# Side-chain preferences of an antibody against a CpXC domain

A loop aspartate lies amid the acidic and aromatic side chains of this site on a CpXC domain-containing protein from Agathobacter. The binder is an antibody Fv, numbered sequentially along each chain. All structures and effects are computed, from comparisons of predicted interfaces, and none is measured.

Target: MIKIEKSICHCGKCGKEFEVKWDVDYVSSYERSMGEEYEYEGEDTFYCPNCDNEIQGKLSIYEYPVGCFNYEQITDVEDSFATKQSYFKEPRVAFFDL

Starting design: VH: EVQLQESGPSLVKPSQTLSLTCSVTGDKHPYRSRSWIRKFPGNKLEYMGYIPHHNLTAYHPSLKSRISITRDTSKNQYYLQLNSVTTEDTATYYCARFDLRYWGQGTSVTVSS VL: DIVLTQSPATLSVTPGDSVSLSCRASQSVDDDLHWYQQKSHESPRLLIKYANQRASGIPSRFSGSGSGTDFTLSINSVETEDFGMYFCQQDDSFPFTFGGGTKLEIK

Computed backbone of the complex, before any changes:
């Protein structure tokens, strides 16, 4: 089981920072020297509480070796005002047994 | 567009096994976790269980002795088996993505003599 | 198991009214509380996740608040398409559970 802590979204339209929580699910695995590397992905839309700017992005998380956070990235960030100034702070991620 | 569709019998006799199939289209990630939920007469919802990518299923404790959730990733299908059914298992059964964003249309199952 | 108690069981309103639906958890679920709408003959539809995050494509008249044990779904200016059942659901601890529902109906 993967746990993702709340993080911060910055609205590119009005500058408001607000908490967001991502959902991800398993999408693939890849065999490496210390076993499987698991990839998790979530795409979502978040609404700015101040101006209702619609901000979307994709969170990718890699677990390697099993039970260990390896790497994360947030990509494909866009907003409904096309500001190109919206962004997300990467969340803290932990793995634990079901 | 992700679509989930339940299929199976609409009528099952008591003591028999209920078997349902969830067919998924439009999802390019066949290993995603899947859930089964049922809605009883009277609008009560029960989360029955889920199957994650590593096949370590989790089941509602009240069903654990008679439920099985499995999948065939080559067909992008997910299966519910509920053994020894009684009239109390009469419900509409849904399959859903684990995050419950995408639900199937549901399939109504009546358990009756 | 975590019990989610929804109130009121039925809420009768006229289109244009603003309403609040309550969900109370028997123990803290932090922010792992989600809201669904189910209209007659339809599947449930996710409205709000994590107490206050409006799901993609959900109209801005829907909002959520609360944390821990007390949660509220608010609908500002109810529209005719909003009538139906509303359920809260927690996924903080297994088994995941749903509330008993609130029926929103036309007065």
């Amino acid at each position: 089981m993967i746990k993702i802590e709340k993080s911060i979204c910055h609205c590119g339209k009005c500058g408001k920072e607000f908490e967001v929580k991502w959902d991800v699910d398993y999408v693939s695995s890849y065999e490496r020297s210390m076993g499987e590397e698991y990839e998790y992905e979530g795409e979502d839309t978040f609404y700015c509480p101040n101006c209702d700017n619609e901000i979307q992005g994709k969170l990718s998380i890699y677990e390697y070796p099993v039970g260990c956070f390896n790497y994360e990235q947030i990509t494909d960030v866009e907003d409904s005002f096309a500001t190109k100034q919206s962004y997300f702070k990467e969340p803290r991620v932990a793995f634990f047994d079901l | 567009e992700v679509q989930l569709q339940e299929s199976g019998p609409s009528l099952v006799k008591p003591s028999q096994t209920l078997s349902l199939t969830c067919s998924v289209t439009g999802d390019k990630h066949p290993y995603r976790s899947r859930s089964w939920i049922r809605k009883f007469p009277g609008n009560k919802l029960e989360y029955m269980g889920y199957i994650p990518h590593h096949n370590l299923t989790a089941y509602h404790p009240s069903l654990k002795s008679r439920i099985s959730i499995t999948r065939d990733t080559s067909k992008n299908q997910y299966y519910l088996q509920l053994n020894s059914v009684t009239t109390e298992d009469t419900a509409t059964y849904y399959c859903a993505r684990f995050d419950l964003r995408y639900w199937g249309q549901g399939t109504s199952v009546t358990v009756s003599s | 198991d975590i019990v989610l108690t929804q109130s009121p069981a039925t809420l009768s309103v006229t289109p244009g009214d603003s309403v609040s639906l309550s969900c109370r958890a028997s123990q803290s679920v932090d922010d792992d509380l989600h809201w669904y709408q189910q209209k007659s003959h339809e599947s449930p539809r996710l409205l709000i996740k994590y107490a206050n995050q409006r799901a993609s494509g959900i109209p801005s008249r829907f909002s959520g608040s609360g944390s821990g044990t007390d949660f509220t779904l608010s609908i500002n200016s109810v529209e005719t398409e909003d009538f139906g059942m509303y359920f809260c659901q927690q996924d903080d601890s297994f088994p995941f559970t749903f509330g008993g529902g609130t029926k929103l109906e036309i007065k």

The light chain meets that aspartate, target Asp23, while the heavy chain lies along target Asp25, Tyr26 and Val27. Each design is built on and compared with the template, the best sequence so far.

## 1. Light Tyr50 and Ala55

Light tyrosine 50 to glutamate accompanies light alanine 55 to glutamate, both in CDR-L2. The tyrosine packs against target Lys21 and Asp23, hydrogen-bonding to the latter; the alanine grazes target Tyr47.

The result is a large predicted loss, with no reliable pose. Removing the ring and adding acids near an acidic surface may both contribute.

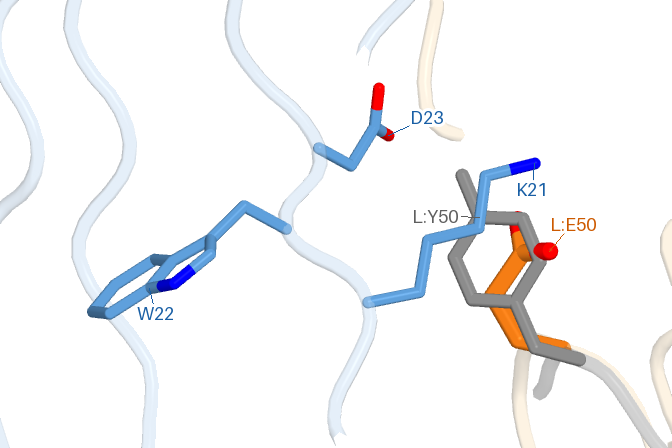
Light tyrosine 50 to glutamate beside target Lys21, Trp22 and Asp23, with the old side chain gray, the new orange and the target blue. Throughout, dashed lines are the polar contacts of just the one model drawn; the discussion ignores those that don't recur across predictions.

## 2. Heavy Tyr50

Heavy tyrosine 50 to histidine alters a CDR-H2 residue that only brushes target Met1 and Leu98.

Predicted affinity is essentially unchanged, and the template stays. Histidine makes no stable contact, suggesting a peripheral position, while light Ser56 settles against target Thr45.

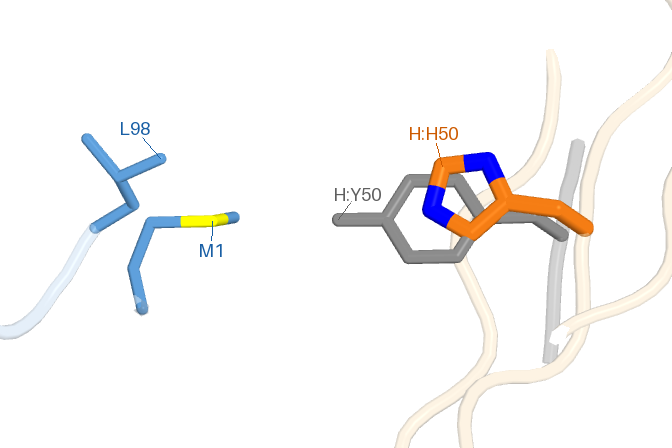
Heavy tyrosine 50 to histidine, with target Met1 and Leu98.

## 3. Heavy Tyr31 and light Ala55

Heavy tyrosine 31 to valine replaces a CDR-H1 ring resting on target Tyr26. Light alanine 55 to serine changes the residue skimming target Tyr47.

The design is predicted to bind about as well as the template, which is retained. Both new residues keep those contacts, though light Gln53 leaves target Val20. A smaller hydrophobic group apparently suffices against Tyr26.

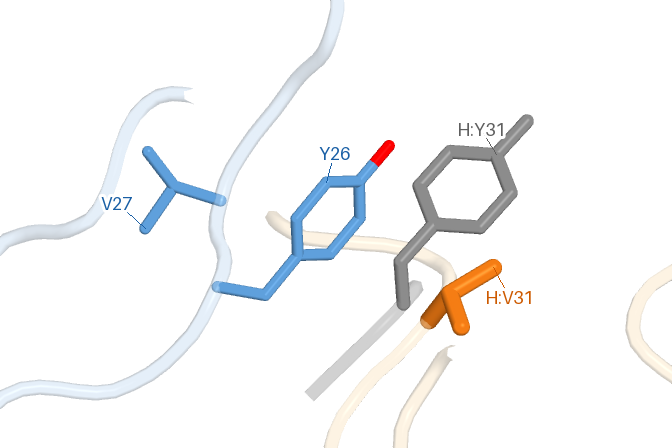
Heavy tyrosine 31 to valine, with target Tyr26 and Val27.

## 4. Light Lys49

Light lysine 49 to tyrosine affects a framework residue that forms salt bridges with target Asp23 and Asp44.

Predicted affinity is far lower, and the complex cannot be placed with confidence. A neutral ring presumably cannot replace a positive charge shared between two carboxylates.

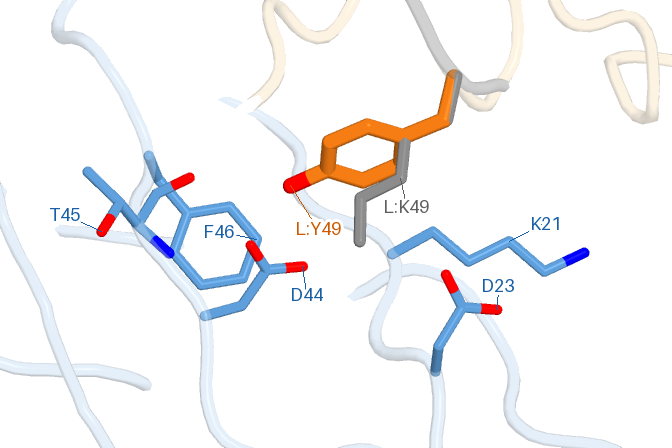
Light lysine 49 to tyrosine, laid onto the earlier pose, with target Lys21, Asp23, Asp44, Thr45 and Phe46.

## 5. Heavy Arg34 and Asn55

Heavy arginine 34 to tryptophan, in CDR-H1, joins heavy asparagine 55 to aspartate, in CDR-H2. Neither original residue consistently touches the target.

The pair is predicted to bind worse. Neither replacement makes steady contact either. Heavy Tyr31 and His54 gain packing on target Val27 and Tyr26, respectively, but heavy Arg101 loses its salt bridge to target Asp44, and light Gln53 leaves Val20. The effect seems indirect, perhaps through loop shape or a more negative charge.

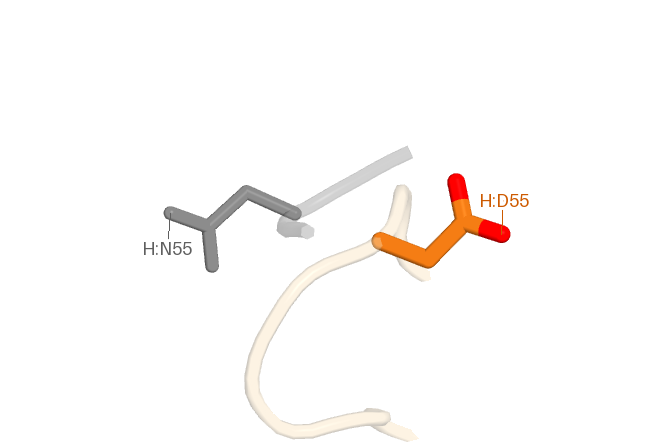
Heavy asparagine 55 to aspartate, with no target residue near enough to draw.

## 6. Heavy Ser33 and light Asp32

Heavy serine 33 to tryptophan is combined with light aspartate 32 to glycine. The CDR-H1 serine hydrogen-bonds to target Asp25 through both backbone and side chain; the CDR-L1 aspartate pairs with target Lys21.

A predicted loss follows. Tryptophan keeps only the backbone bond, and glycine has no lasting contact. New salt bridges from heavy Arg32 to Asp25 and light Asp31 to Lys21 apparently fail to compensate, although the substitutions cannot be judged separately.

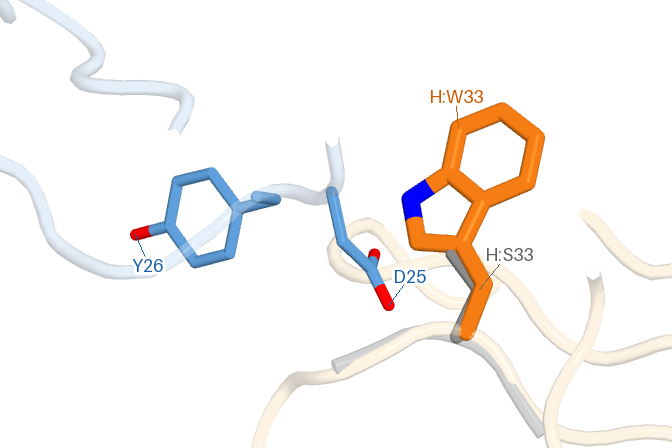
Heavy serine 33 to tryptophan, with target Asp25 and Tyr26.

## 7. Light Tyr50

Light tyrosine 50 to threonine alone replaces the ring that covers target Lys21 and Asp23 and hydrogen-bonds to Asp23.

This design is predicted to bind much worse. Threonine still touches Lys21 but loses Asp23, even as light Ser56 picks up target Thr45. Like glutamate, it lacks the ring, so tyrosine's reach and broad surface probably matter more than simply having a hydroxyl.

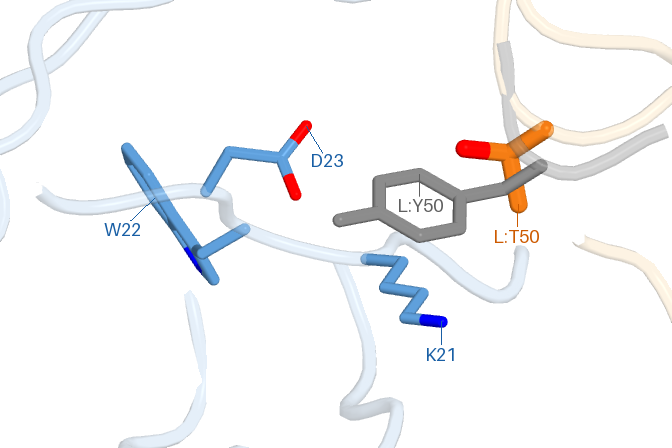
Light tyrosine 50 to threonine, with target Lys21, Trp22 and Asp23.

## 8. Heavy Arg32 and light Gln53

Heavy arginine 32 to asparagine comes with light glutamine 53 to glutamate. The CDR-H1 arginine lies against target Asp25. The CDR-L2 glutamine packs on target Val20, Lys21 and Phe46 and hydrogen-bonds to the Lys21 backbone.

Predicted affinity is much lower, and no dependable pose emerges. Glutamate lacks the amide's hydrogen-bond donor, and both substitutions make the binder more negative; either could be responsible.

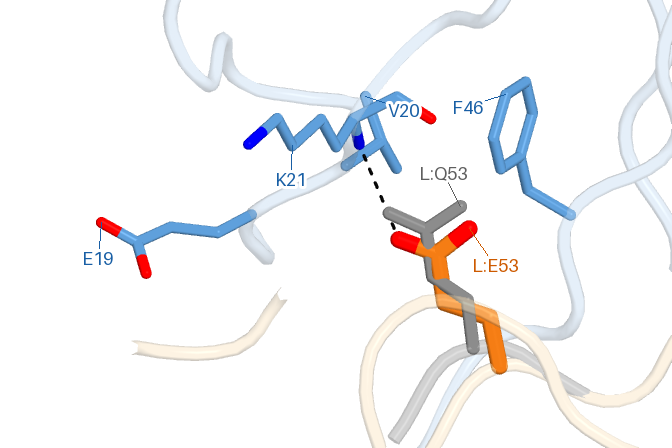
Light glutamine 53 to glutamate, with target Glu19, Val20, Lys21 and Phe46.

## 9. Heavy Arg32

Heavy arginine 32 to tyrosine changes only the residue lying against target Asp25.

The design is predicted to bind worse. Tyrosine preserves that packing, while light Gln53 slips off target Val20. Like asparagine, it is uncharged, which suggests that positive charge is useful beside this acidic strand.

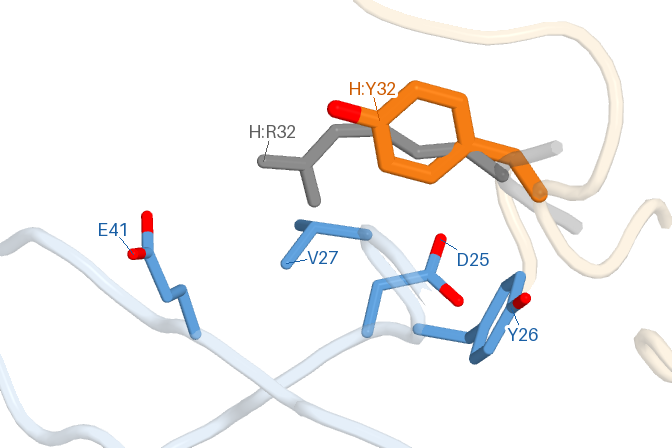
Heavy arginine 32 to tyrosine, with target Asp25, Tyr26, Val27 and Glu41.

## 10. Heavy Tyr31 and light Arg54

Heavy tyrosine 31 to isoleucine is paired with light arginine 54 to methionine. The tyrosine rests on target Tyr26; the CDR-L2 arginine packs on target Tyr47 and forms a salt bridge with Asp52.

Together they give a large predicted loss. Both replacements keep their packing, but the salt bridge disappears. Heavy Ser33 also loses both bonds to target Asp25, while heavy His53 gains one to Tyr40. Since valine is tolerated at heavy 31, the missing arginine is the likelier cause.

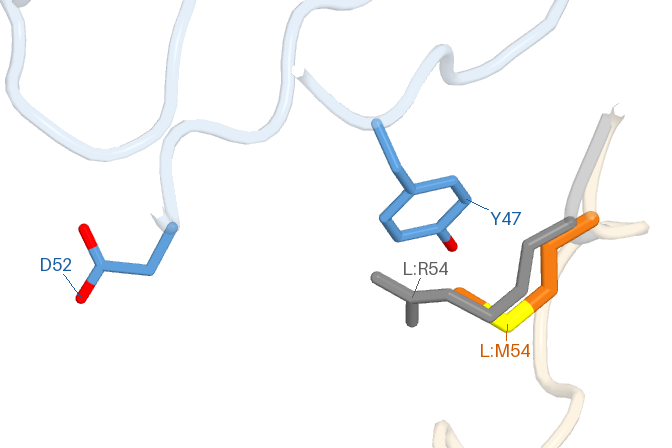
Light arginine 54 to methionine, with target Tyr47 and Asp52.

## 11. Light Arg54

Light arginine 54 to serine isolates the position that contacts target Tyr47 and Asp52.

Predicted affinity is far lower. Serine still touches Tyr47, but the salt bridge is gone, as is the backbone hydrogen bond from light Gly57 to Tyr47. Methionine and serine differ in size yet both lack charge, pointing to the Asp52 pairing as an anchor.

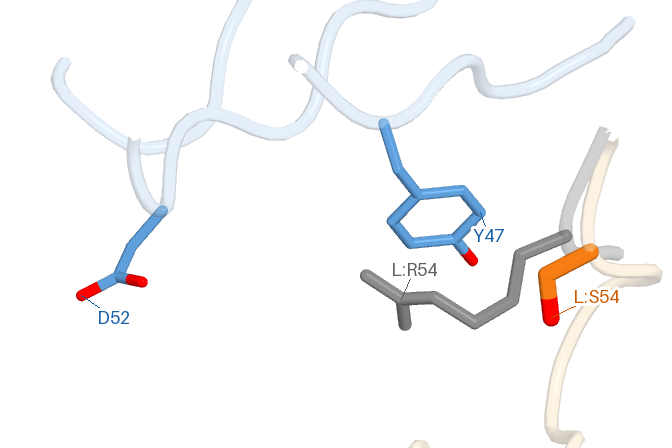
Light arginine 54 to serine, with target Tyr47 and Asp52.

## 12. Heavy Ser33

Heavy serine 33 to threonine adds a methyl group to the residue doubly hydrogen-bonded to target Asp25.

This brings a predicted gain, and the design becomes the template. Both bonds persist; light Ser56 gains target Thr45, and heavy Arg32 stops packing on Asp25. The contacts do not clearly explain the gain, but branching may steady the hydroxyl, which tryptophan lacks.

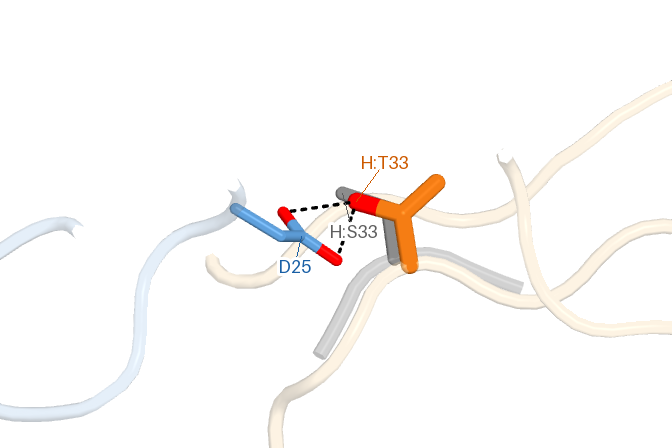
Heavy serine 33 to threonine, with target Asp25.

## 13. Heavy Asp99 and Leu100

Heavy aspartate 99 to arginine and heavy leucine 100 to glycine alter CDR-H3. The aspartate sits near the like-charged target Asp23, and the leucine has no regular contact.

Predicted affinity is higher, so both substitutions join Thr33 in the template. Arg99 forms a salt bridge with Asp23, plausibly turning repulsion into attraction. Gly100 makes no steady contact but may let the loop adjust; their contributions are not separated.

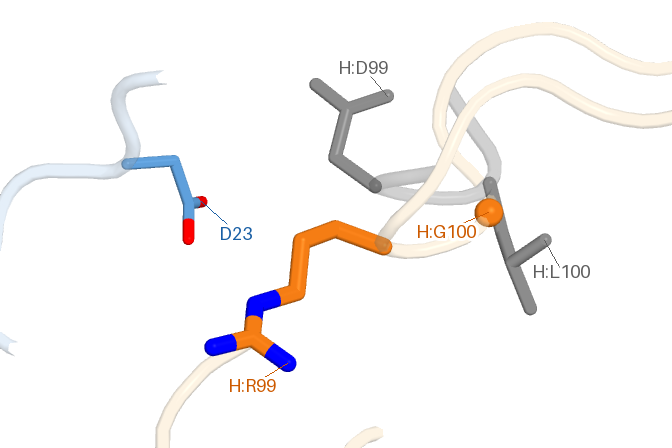
Heavy aspartate 99 to arginine and leucine 100 to glycine, with target Asp23.

## 14. Heavy Phe98

Heavy phenylalanine 98 to valine shrinks a CDR-H3 residue that packs on target Met1 in the template.

The predicted effect is neutral, and phenylalanine is kept. Valine loses Met1 and heavy Thr33 loses both bonds to target Asp25, but heavy Arg32 and Arg97 form salt bridges with Asp25. These changes may roughly cancel.

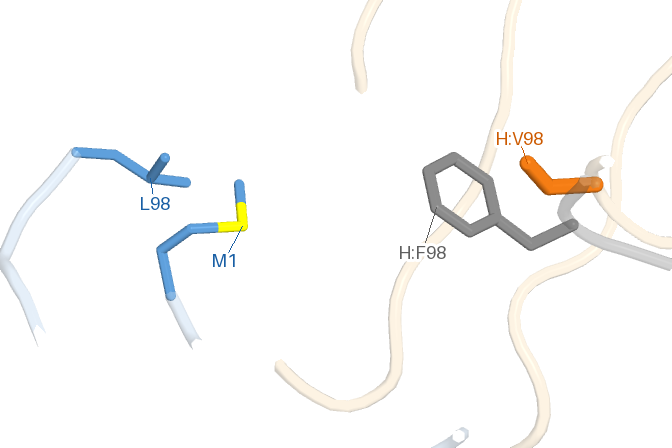
Heavy phenylalanine 98 to valine, with target Met1 and Leu98.

## 15. Heavy Pro52

Heavy proline 52 to arginine changes a CDR-H2 residue without persistent target contact.

The design is predicted to bind better and becomes the template. Arginine merely grazes target Met1, but heavy His54 now packs on target Tyr26 and hydrogen-bonds to Glu36. Removing proline may free the loop to approach, and the added charge may help.

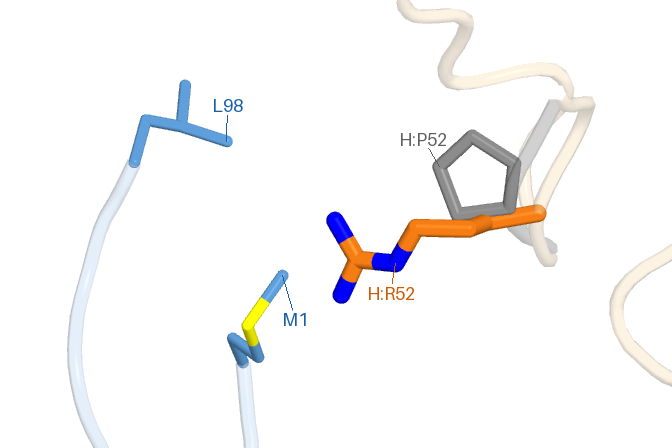
Heavy proline 52 to arginine, with target Met1 and Leu98.

## What the predictions favor

Design 15 is the best overall and is predicted to bind far better than the start, with a confidently modelled interface. It carries heavy Thr33, Arg52, Arg99 and Gly100 with the original light chain.

Final design: VH: EVQLQESGPSLVKPSQTLSLTCSVTGDKHPYRTRSWIRKFPGNKLEYMGYIRHHNLTAYHPSLKSRISITRDTSKNQYYLQLNSVTTEDTATYYCARFRGRYWGQGTSVTVSS VL: DIVLTQSPATLSVTPGDSVSLSCRASQSVDDDLHWYQQKSHESPRLLIKYANQRASGIPSRFSGSGSGTDFTLSINSVETEDFGMYFCQQDDSFPFTFGGGTKLEIK

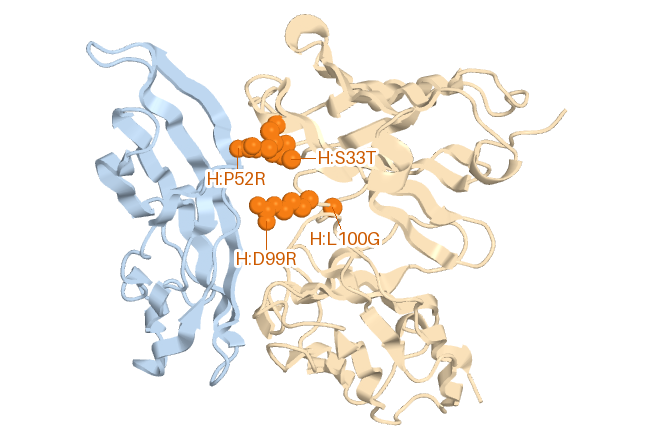
The final complex, with the target pale blue, the binder pale orange and the side chains that differ from the start as orange spheres.

On the light chain, the predictions favor Lys49 between target Asp23 and Asp44, Tyr50 across Lys21 and Asp23, and Arg54 reaching Asp52. Light Gln53 and Asp32 also seem worth keeping, though each is changed only in combination.

On the heavy chain, they favor a small hydroxyl residue at 33, preferably threonine, for target Asp25, and arginine at 32, which finally pairs with Glu41. Arginine at 52 and the Arg99–Gly100 pair are also preferred, although heavy Arg101 rather than Arg99 bridges to Asp23 in the final model. Heavy 31, 50 and 98 tolerate the smaller residues tried.

The changes to avoid are neutralizing the basic residues that face target carboxylates, removing the ring at light 50 and, less certainly, adding acids near this already acidic surface.